The antibody Fv in this run covered a mixed surface on the ribonuclease VapC from Microbacteriaceae. Helices supplied leucine, valine and isoleucine side chains among charged and polar neighbours, while the flanking loops offered an arginine, a glutamine and exposed backbone.

Target sequence: MIVLDASVMIAVLDSADAHSGAARELLRSHAADRLVAHRINVAEVLVQPVRAQRAAQASATLAHLGIEYDDEPDHPLVLAELRANTGLPMPDCCVLHLAIRERAAIASFDERLVRAARGLGLQIAGN

Starting Fv: VH: EVQLQQSGAELVRPGASVKLSCTASGFTYVLDLSHWVKQRPEQGLEWIGRIELVPGYTRYAPKFQDKATITADTSSNTAYLQLSSLTSEDTAVYYCTRNTYNNLFILIYWGQGTTLTVSS VL: DIQMTQTTSSLSASLGDRVTISCRASQDIKNFLNWYQQKPDGTVKLLIYYASKLHSGVPSRFSGSGSGTDYSLTISNLEQEDIATYFCQQDYTLPFTFGGGTKVEIK

Every structure and outcome here came from prediction, and nothing was measured at the bench. Numbering runs sequentially along each chain, and residues without a chain label belong to the target.

The first variant changed heavy-chain proline 55 to valine and tyrosine 57 to phenylalanine, and was predicted to bind more weakly than the start. In CDR-H2, the proline had rested against His75, while the tyrosine lay on Arg101 and hydrogen-bonded to the Pro73 backbone. Losing the hydroxyl is a plausible cause, but the variant could not be placed reliably, and the mutations were not separated.

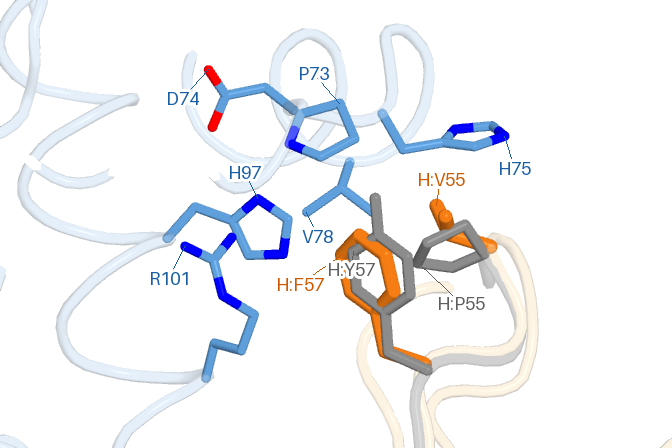
Heavy-chain proline 55 to valine and tyrosine 57 to phenylalanine are overlaid on the earlier pose near Pro73, His75 and Arg101, with old side chains gray, new ones orange and target residues blue. These views use one predicted model apiece and draw its polar contacts as dashes; the description keeps to bonds found in a majority of the models.

Heavy-chain leucine 31 to isoleucine, with light-chain phenylalanine 96 to methionine, weakened predicted binding. The leucine had packed against Glu81 and Leu82, whereas the phenylalanine only grazed Arg103. Branching nearer the backbone may have fitted the helix poorly, though no dependable pose emerged to show it.

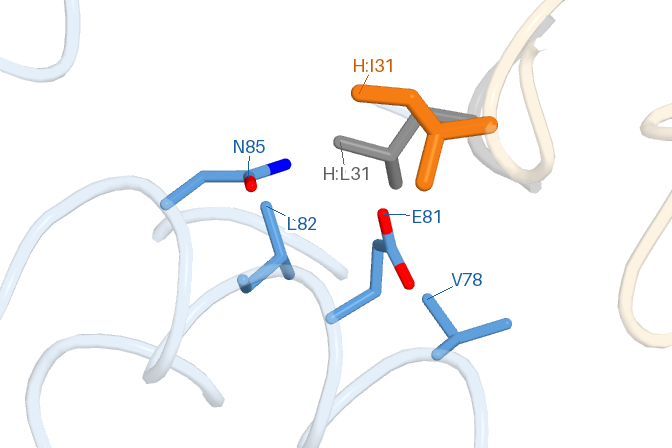
Heavy-chain leucine 31 to isoleucine is overlaid on the earlier pose beside Glu81 and Leu82.

With heavy-chain arginine 50 to phenylalanine and glutamate 52 to tyrosine, the Fv was predicted to bind more weakly. The arginine had hydrogen-bonded to the backbone of Ile100 and Arg101, and the glutamate to His97. The new placement was uncertain, but two aromatic rings probably could not reproduce that polar network.

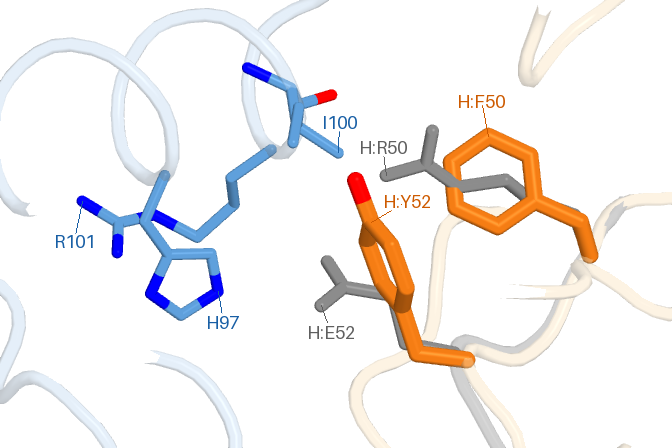
Heavy-chain arginine 50 to phenylalanine and glutamate 52 to tyrosine are overlaid on the earlier pose near His97, Ile100 and Arg101.

Combining heavy-chain leucine 104 to tryptophan with light-chain phenylalanine 32 to leucine, aspartate 91 to histidine and tyrosine 92 to methionine gave weaker predicted binding. The original leucine had touched Ile100, both light-chain rings had lain against Gln123, and the aspartate had formed a salt bridge with Arg103. Without a trustworthy pose, added bulk, lost rings and lost charge all remained suspects.

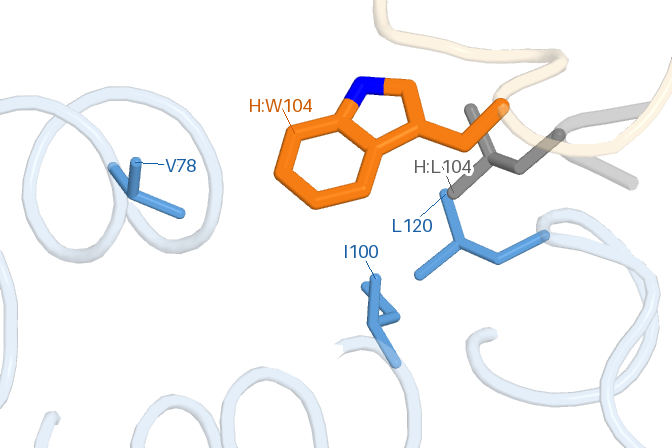
Heavy-chain leucine 104 to tryptophan is shown with Val78, Ile100 and Leu120.

A variant carrying only heavy-chain tyrosine 101 to phenylalanine was predicted to bind more tightly, and replaced the start as the current lead. This CDR-H3 ring had scarcely reached Leu120 and now packed against both it and Asn85. Removing the hydroxyl presumably let it settle onto a largely nonpolar patch. Heavy-chain Val30 and Leu31 also gained backbone hydrogen bonds to Glu81, and heavy-chain Val54 reached Val78.

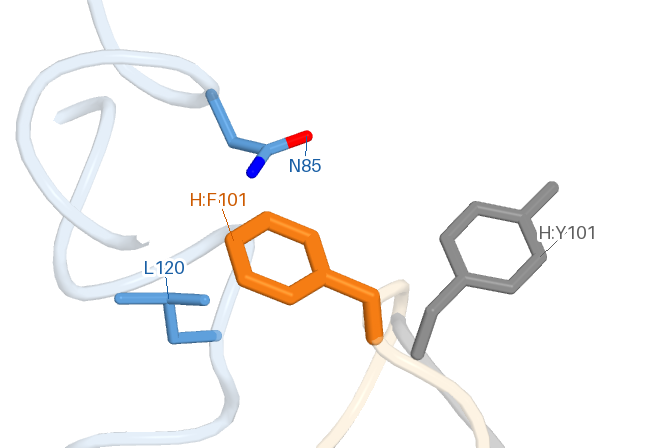
Heavy-chain tyrosine 101 to phenylalanine is shown with Asn85 and Leu120.

Heavy-chain valine 30 to alanine plus asparagine 103 to valine made predicted binding far weaker than the current lead's. The original valine had covered Leu77, Val78 and Glu81, while the asparagine merely brushed Gly119 through Gly121. Alanine may have been too small for that helical patch, but the pose was unresolved and either mutation could be responsible.

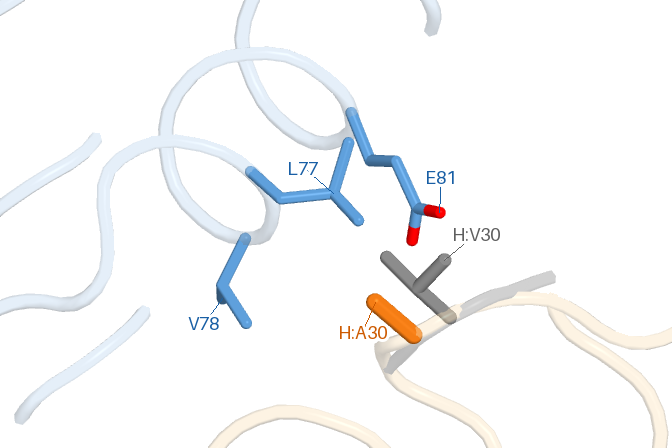
Heavy-chain valine 30 to alanine is shown with Leu77, Val78 and Glu81.

Changing heavy-chain arginine 59 to histidine and phenylalanine 101 to tryptophan tightened predicted binding, and both were carried forward. Histidine kept the hydrogen bond to the Arg101 backbone but gave up a salt bridge with Glu102; it may also have eased the charge repulsion with Arg101 suggested by the starting model. Tryptophan extended the ring's contacts to Glu81 and Leu82, as heavy-chain Leu31 withdrew from Val78 and Leu82. Neither mutation could be credited alone.

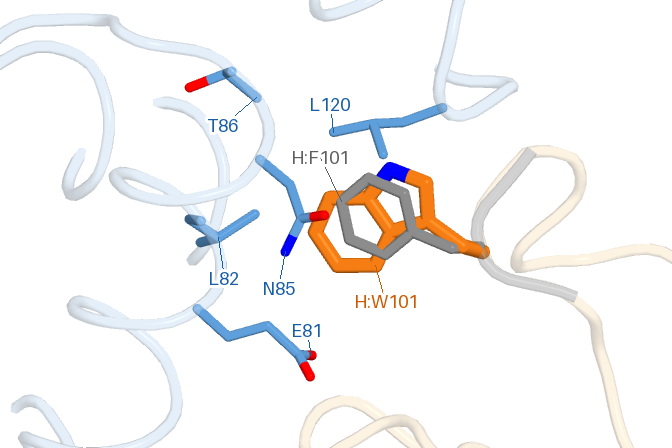
Heavy-chain phenylalanine 101 to tryptophan is shown with Glu81, Leu82, Asn85 and Leu120.

The next variant took heavy-chain glutamate 52 to lysine and proline 55 to histidine, with light-chain phenylalanine 32 to aspartate and aspartate 91 to phenylalanine, and was predicted to bind far more weakly. The original acids had engaged His97 and Arg103, the proline His75 and Val78, and the ring Gln123. Removing polar anchors from both chains probably hurt, although the model settled on no clear arrangement.

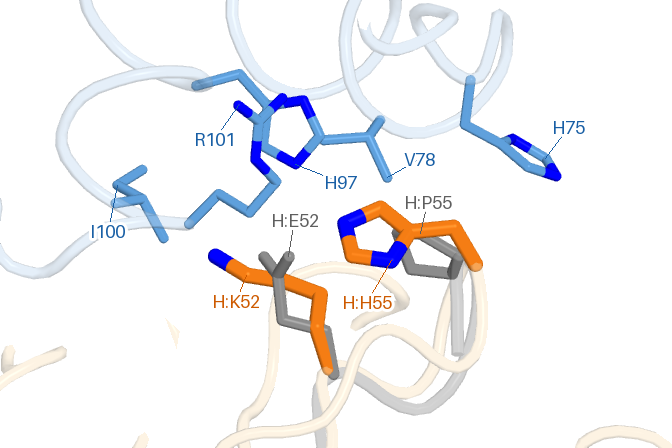
Heavy-chain glutamate 52 to lysine and proline 55 to histidine are overlaid on the earlier pose near His75, Val78 and His97.

On its own, heavy-chain leucine 104 to proline sharply weakened predicted binding. The leucine had contacted Ile100 and Leu120 and made a backbone-to-backbone hydrogen bond with the latter. Proline is shorter, lacks an amide hydrogen and constrains the loop, any of which might explain why no reliable pose was found in this background.

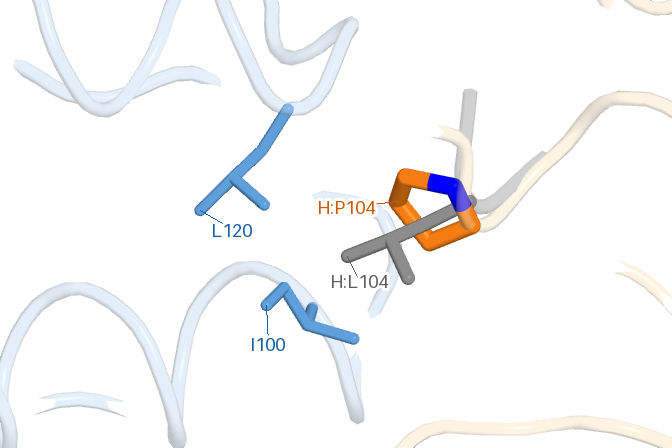
Heavy-chain leucine 104 to proline is shown with Ile100 and Leu120.

Heavy-chain proline 55 to alanine, together with tryptophan 101 to phenylalanine, gave a variant predicted to bind more tightly, which became the current lead. Alanine only skimmed His75 and Val78, where proline had packed, and phenylalanine retained all of tryptophan's partners. Heavy-chain Leu31 regained Val78 and Leu82, and heavy-chain Tyr57 reached Glu72, so the smaller pair perhaps left neighbours room to settle.

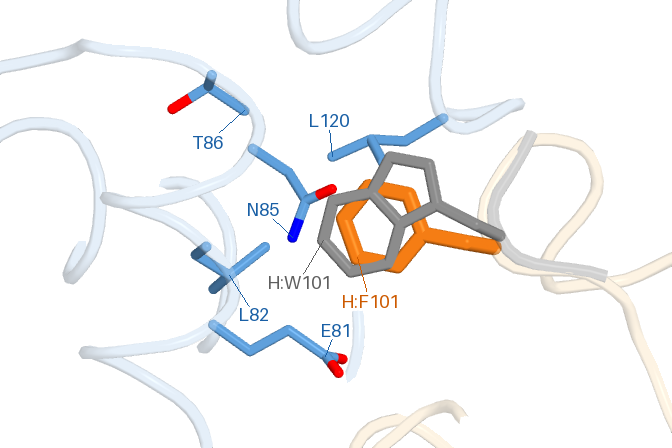
Heavy-chain tryptophan 101 to phenylalanine is shown with Glu81, Leu82, Asn85 and Leu120.

After heavy-chain tyrosine 29 to serine, predicted binding was weaker. Serine hardly reached Glu81, against which the ring had rested, and heavy-chain Val30 and Leu31 lost their backbone hydrogen bonds to that glutamate. The tyrosine seemed to help hold CDR-H1 in position.

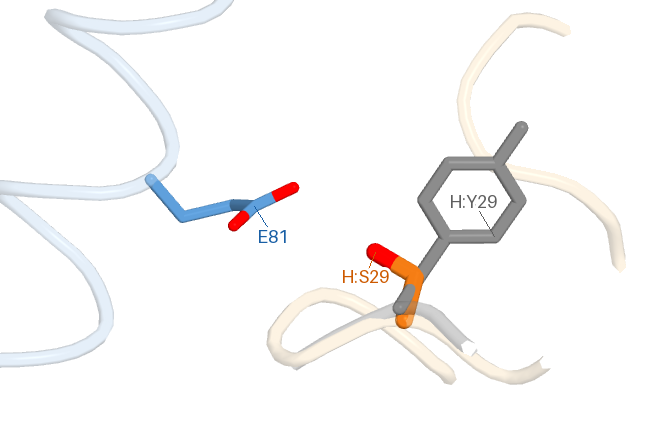
Heavy-chain tyrosine 29 to serine is shown beside Glu81.

Pairing heavy-chain phenylalanine 101 to tryptophan with asparagine 102 to methionine weakened predicted binding. The ring kept the same partners, and methionine packed against Gly119, which asparagine had only grazed. These contacts did not explain the loss.

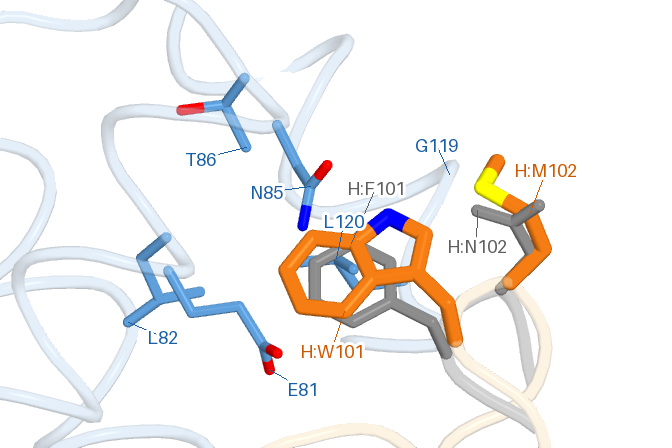
Heavy-chain phenylalanine 101 to tryptophan and asparagine 102 to methionine are shown with Leu82, Asn85, Gly119 and Leu120.

Light-chain tyrosine 92 to tryptophan left predicted binding essentially unchanged and was not kept. Either ring lay against Gln123, with the backbone hydrogen bond intact. The salt bridge from light-chain Asp91 to Arg103 disappeared, suggesting that it was dispensable here or that its loss was offset.

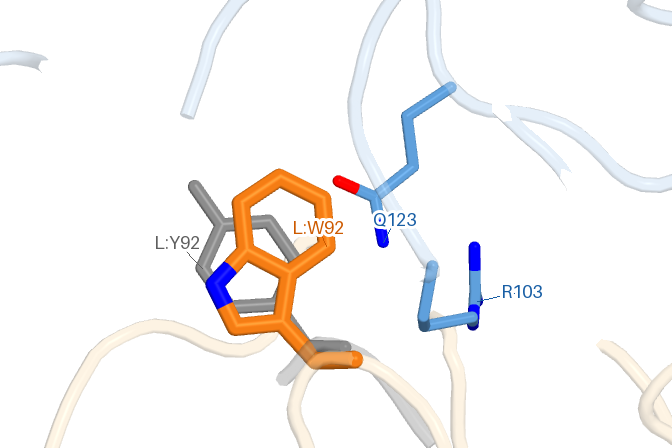
Light-chain tyrosine 92 to tryptophan is shown with Arg103 and Gln123.

With heavy-chain leucine 31 to phenylalanine and light-chain aspartate 91 to proline, the Fv was predicted to bind much more weakly. The leucine had nestled among Val78, Leu82 and Ile100, and the aspartate had held Arg103 through both charge and backbone. Crowding at the first site or a distorted CDR-L3 is plausible, but there was no credible pose to distinguish them.

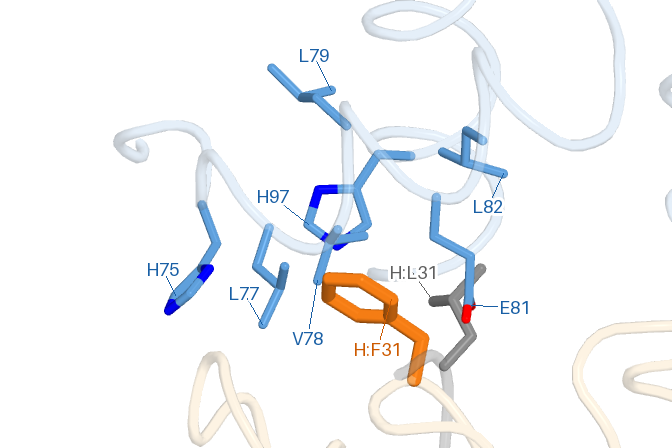
Heavy-chain leucine 31 to phenylalanine is overlaid on the earlier pose near Val78, Glu81 and Leu82.

Heavy-chain valine 54 to glutamate, alanine 55 to glycine and phenylalanine 105 to glycine, plus light-chain leucine 94 to valine, greatly weakened predicted binding. The original valine had leaned on His75, the leucine on Arg103, and the phenylalanine had spanned Ile100, Arg103, Gly121 and Leu122. Deleting that ring was a likely contributor, though the combined changes and uncertain placement left this unproven.

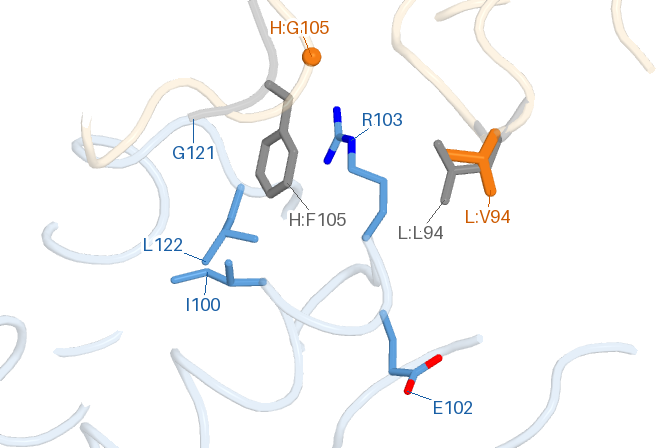
Heavy-chain phenylalanine 105 to glycine and light-chain leucine 94 to valine are overlaid on the earlier pose near Ile100, Arg103 and Leu122.

A variant with heavy-chain leucine 53 to isoleucine and leucine 104 to proline, plus light-chain phenylalanine 32 to tyrosine and leucine 94 to phenylalanine, was predicted to bind more tightly and became the current lead. The tyrosine added Arg103 to its Gln123 contact, and the new phenylalanine also lay against Arg103, whose flat, charged end suits aromatic rings. The isoleucine, like its predecessor, made no lasting target contact. Proline kept Ile100 but lost both packing and the hydrogen bond with Leu120. Since it had been so damaging alone, the accompanying mutations or the intervening changes presumably accommodated it.

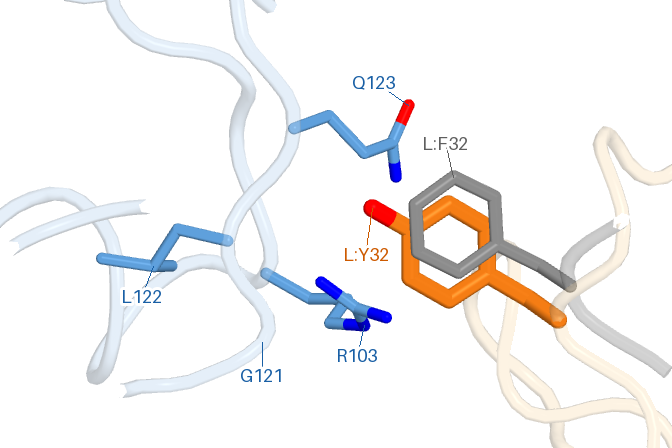
Light-chain phenylalanine 32 to tyrosine is shown with Arg103 and Gln123.

That variant was the best overall, predicted to bind far more tightly than the start, with a confidently modelled interface. It differed by heavy-chain Ile53, Ala55, His59, Phe101 and Pro104, and light-chain Tyr32 and Phe94.

Final Fv: VH: EVQLQQSGAELVRPGASVKLSCTASGFTYVLDLSHWVKQRPEQGLEWIGRIEIVAGYTHYAPKFQDKATITADTSSNTAYLQLSSLTSEDTAVYYCTRNTFNNPFILIYWGQGTTLTVSS VL: DIQMTQTTSSLSASLGDRVTISCRASQDIKNYLNWYQQKPDGTVKLLIYYASKLHSGVPSRFSGSGSGTDYSLTISNLEQEDIATYFCQQDYTFPFTFGGGTKVEIK

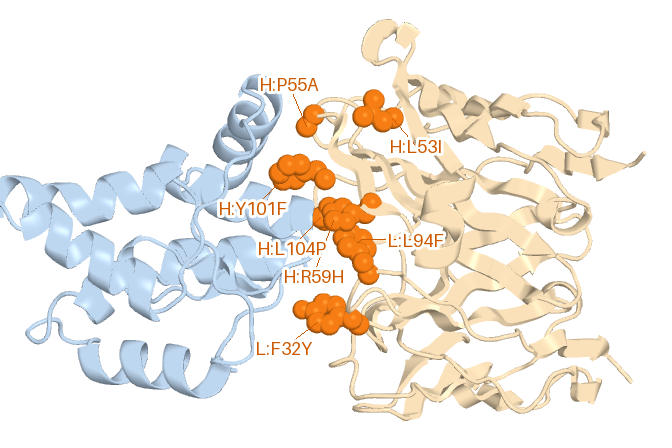
The whole final complex has the target in pale blue, the binder in pale orange, and side chains that differ from the start as orange spheres.

The predictions favored closely fitted nonpolar side chains over the helices: heavy-chain Val30 and Leu31, with their backbones bonded to Glu81 and heavy-chain Tyr29 alongside, heavy-chain Phe101 against Leu82 and Leu120, and heavy-chain Phe105 across Ile100 and Leu122. They also favored keeping the hydrogen-bonding heavy-chain Arg50, Glu52 and Tyr57 for His97 and the exposed backbone, and surrounding Arg103 and Gln123 with light-chain Asp91 and aromatics at light-chain positions 32, 92, 94 and 96. They argued against shrinking the main packing residues or replacing the polar anchors, though mostly through combined mutations, and against assuming that proline at heavy-chain position 104 would be tolerated in another background.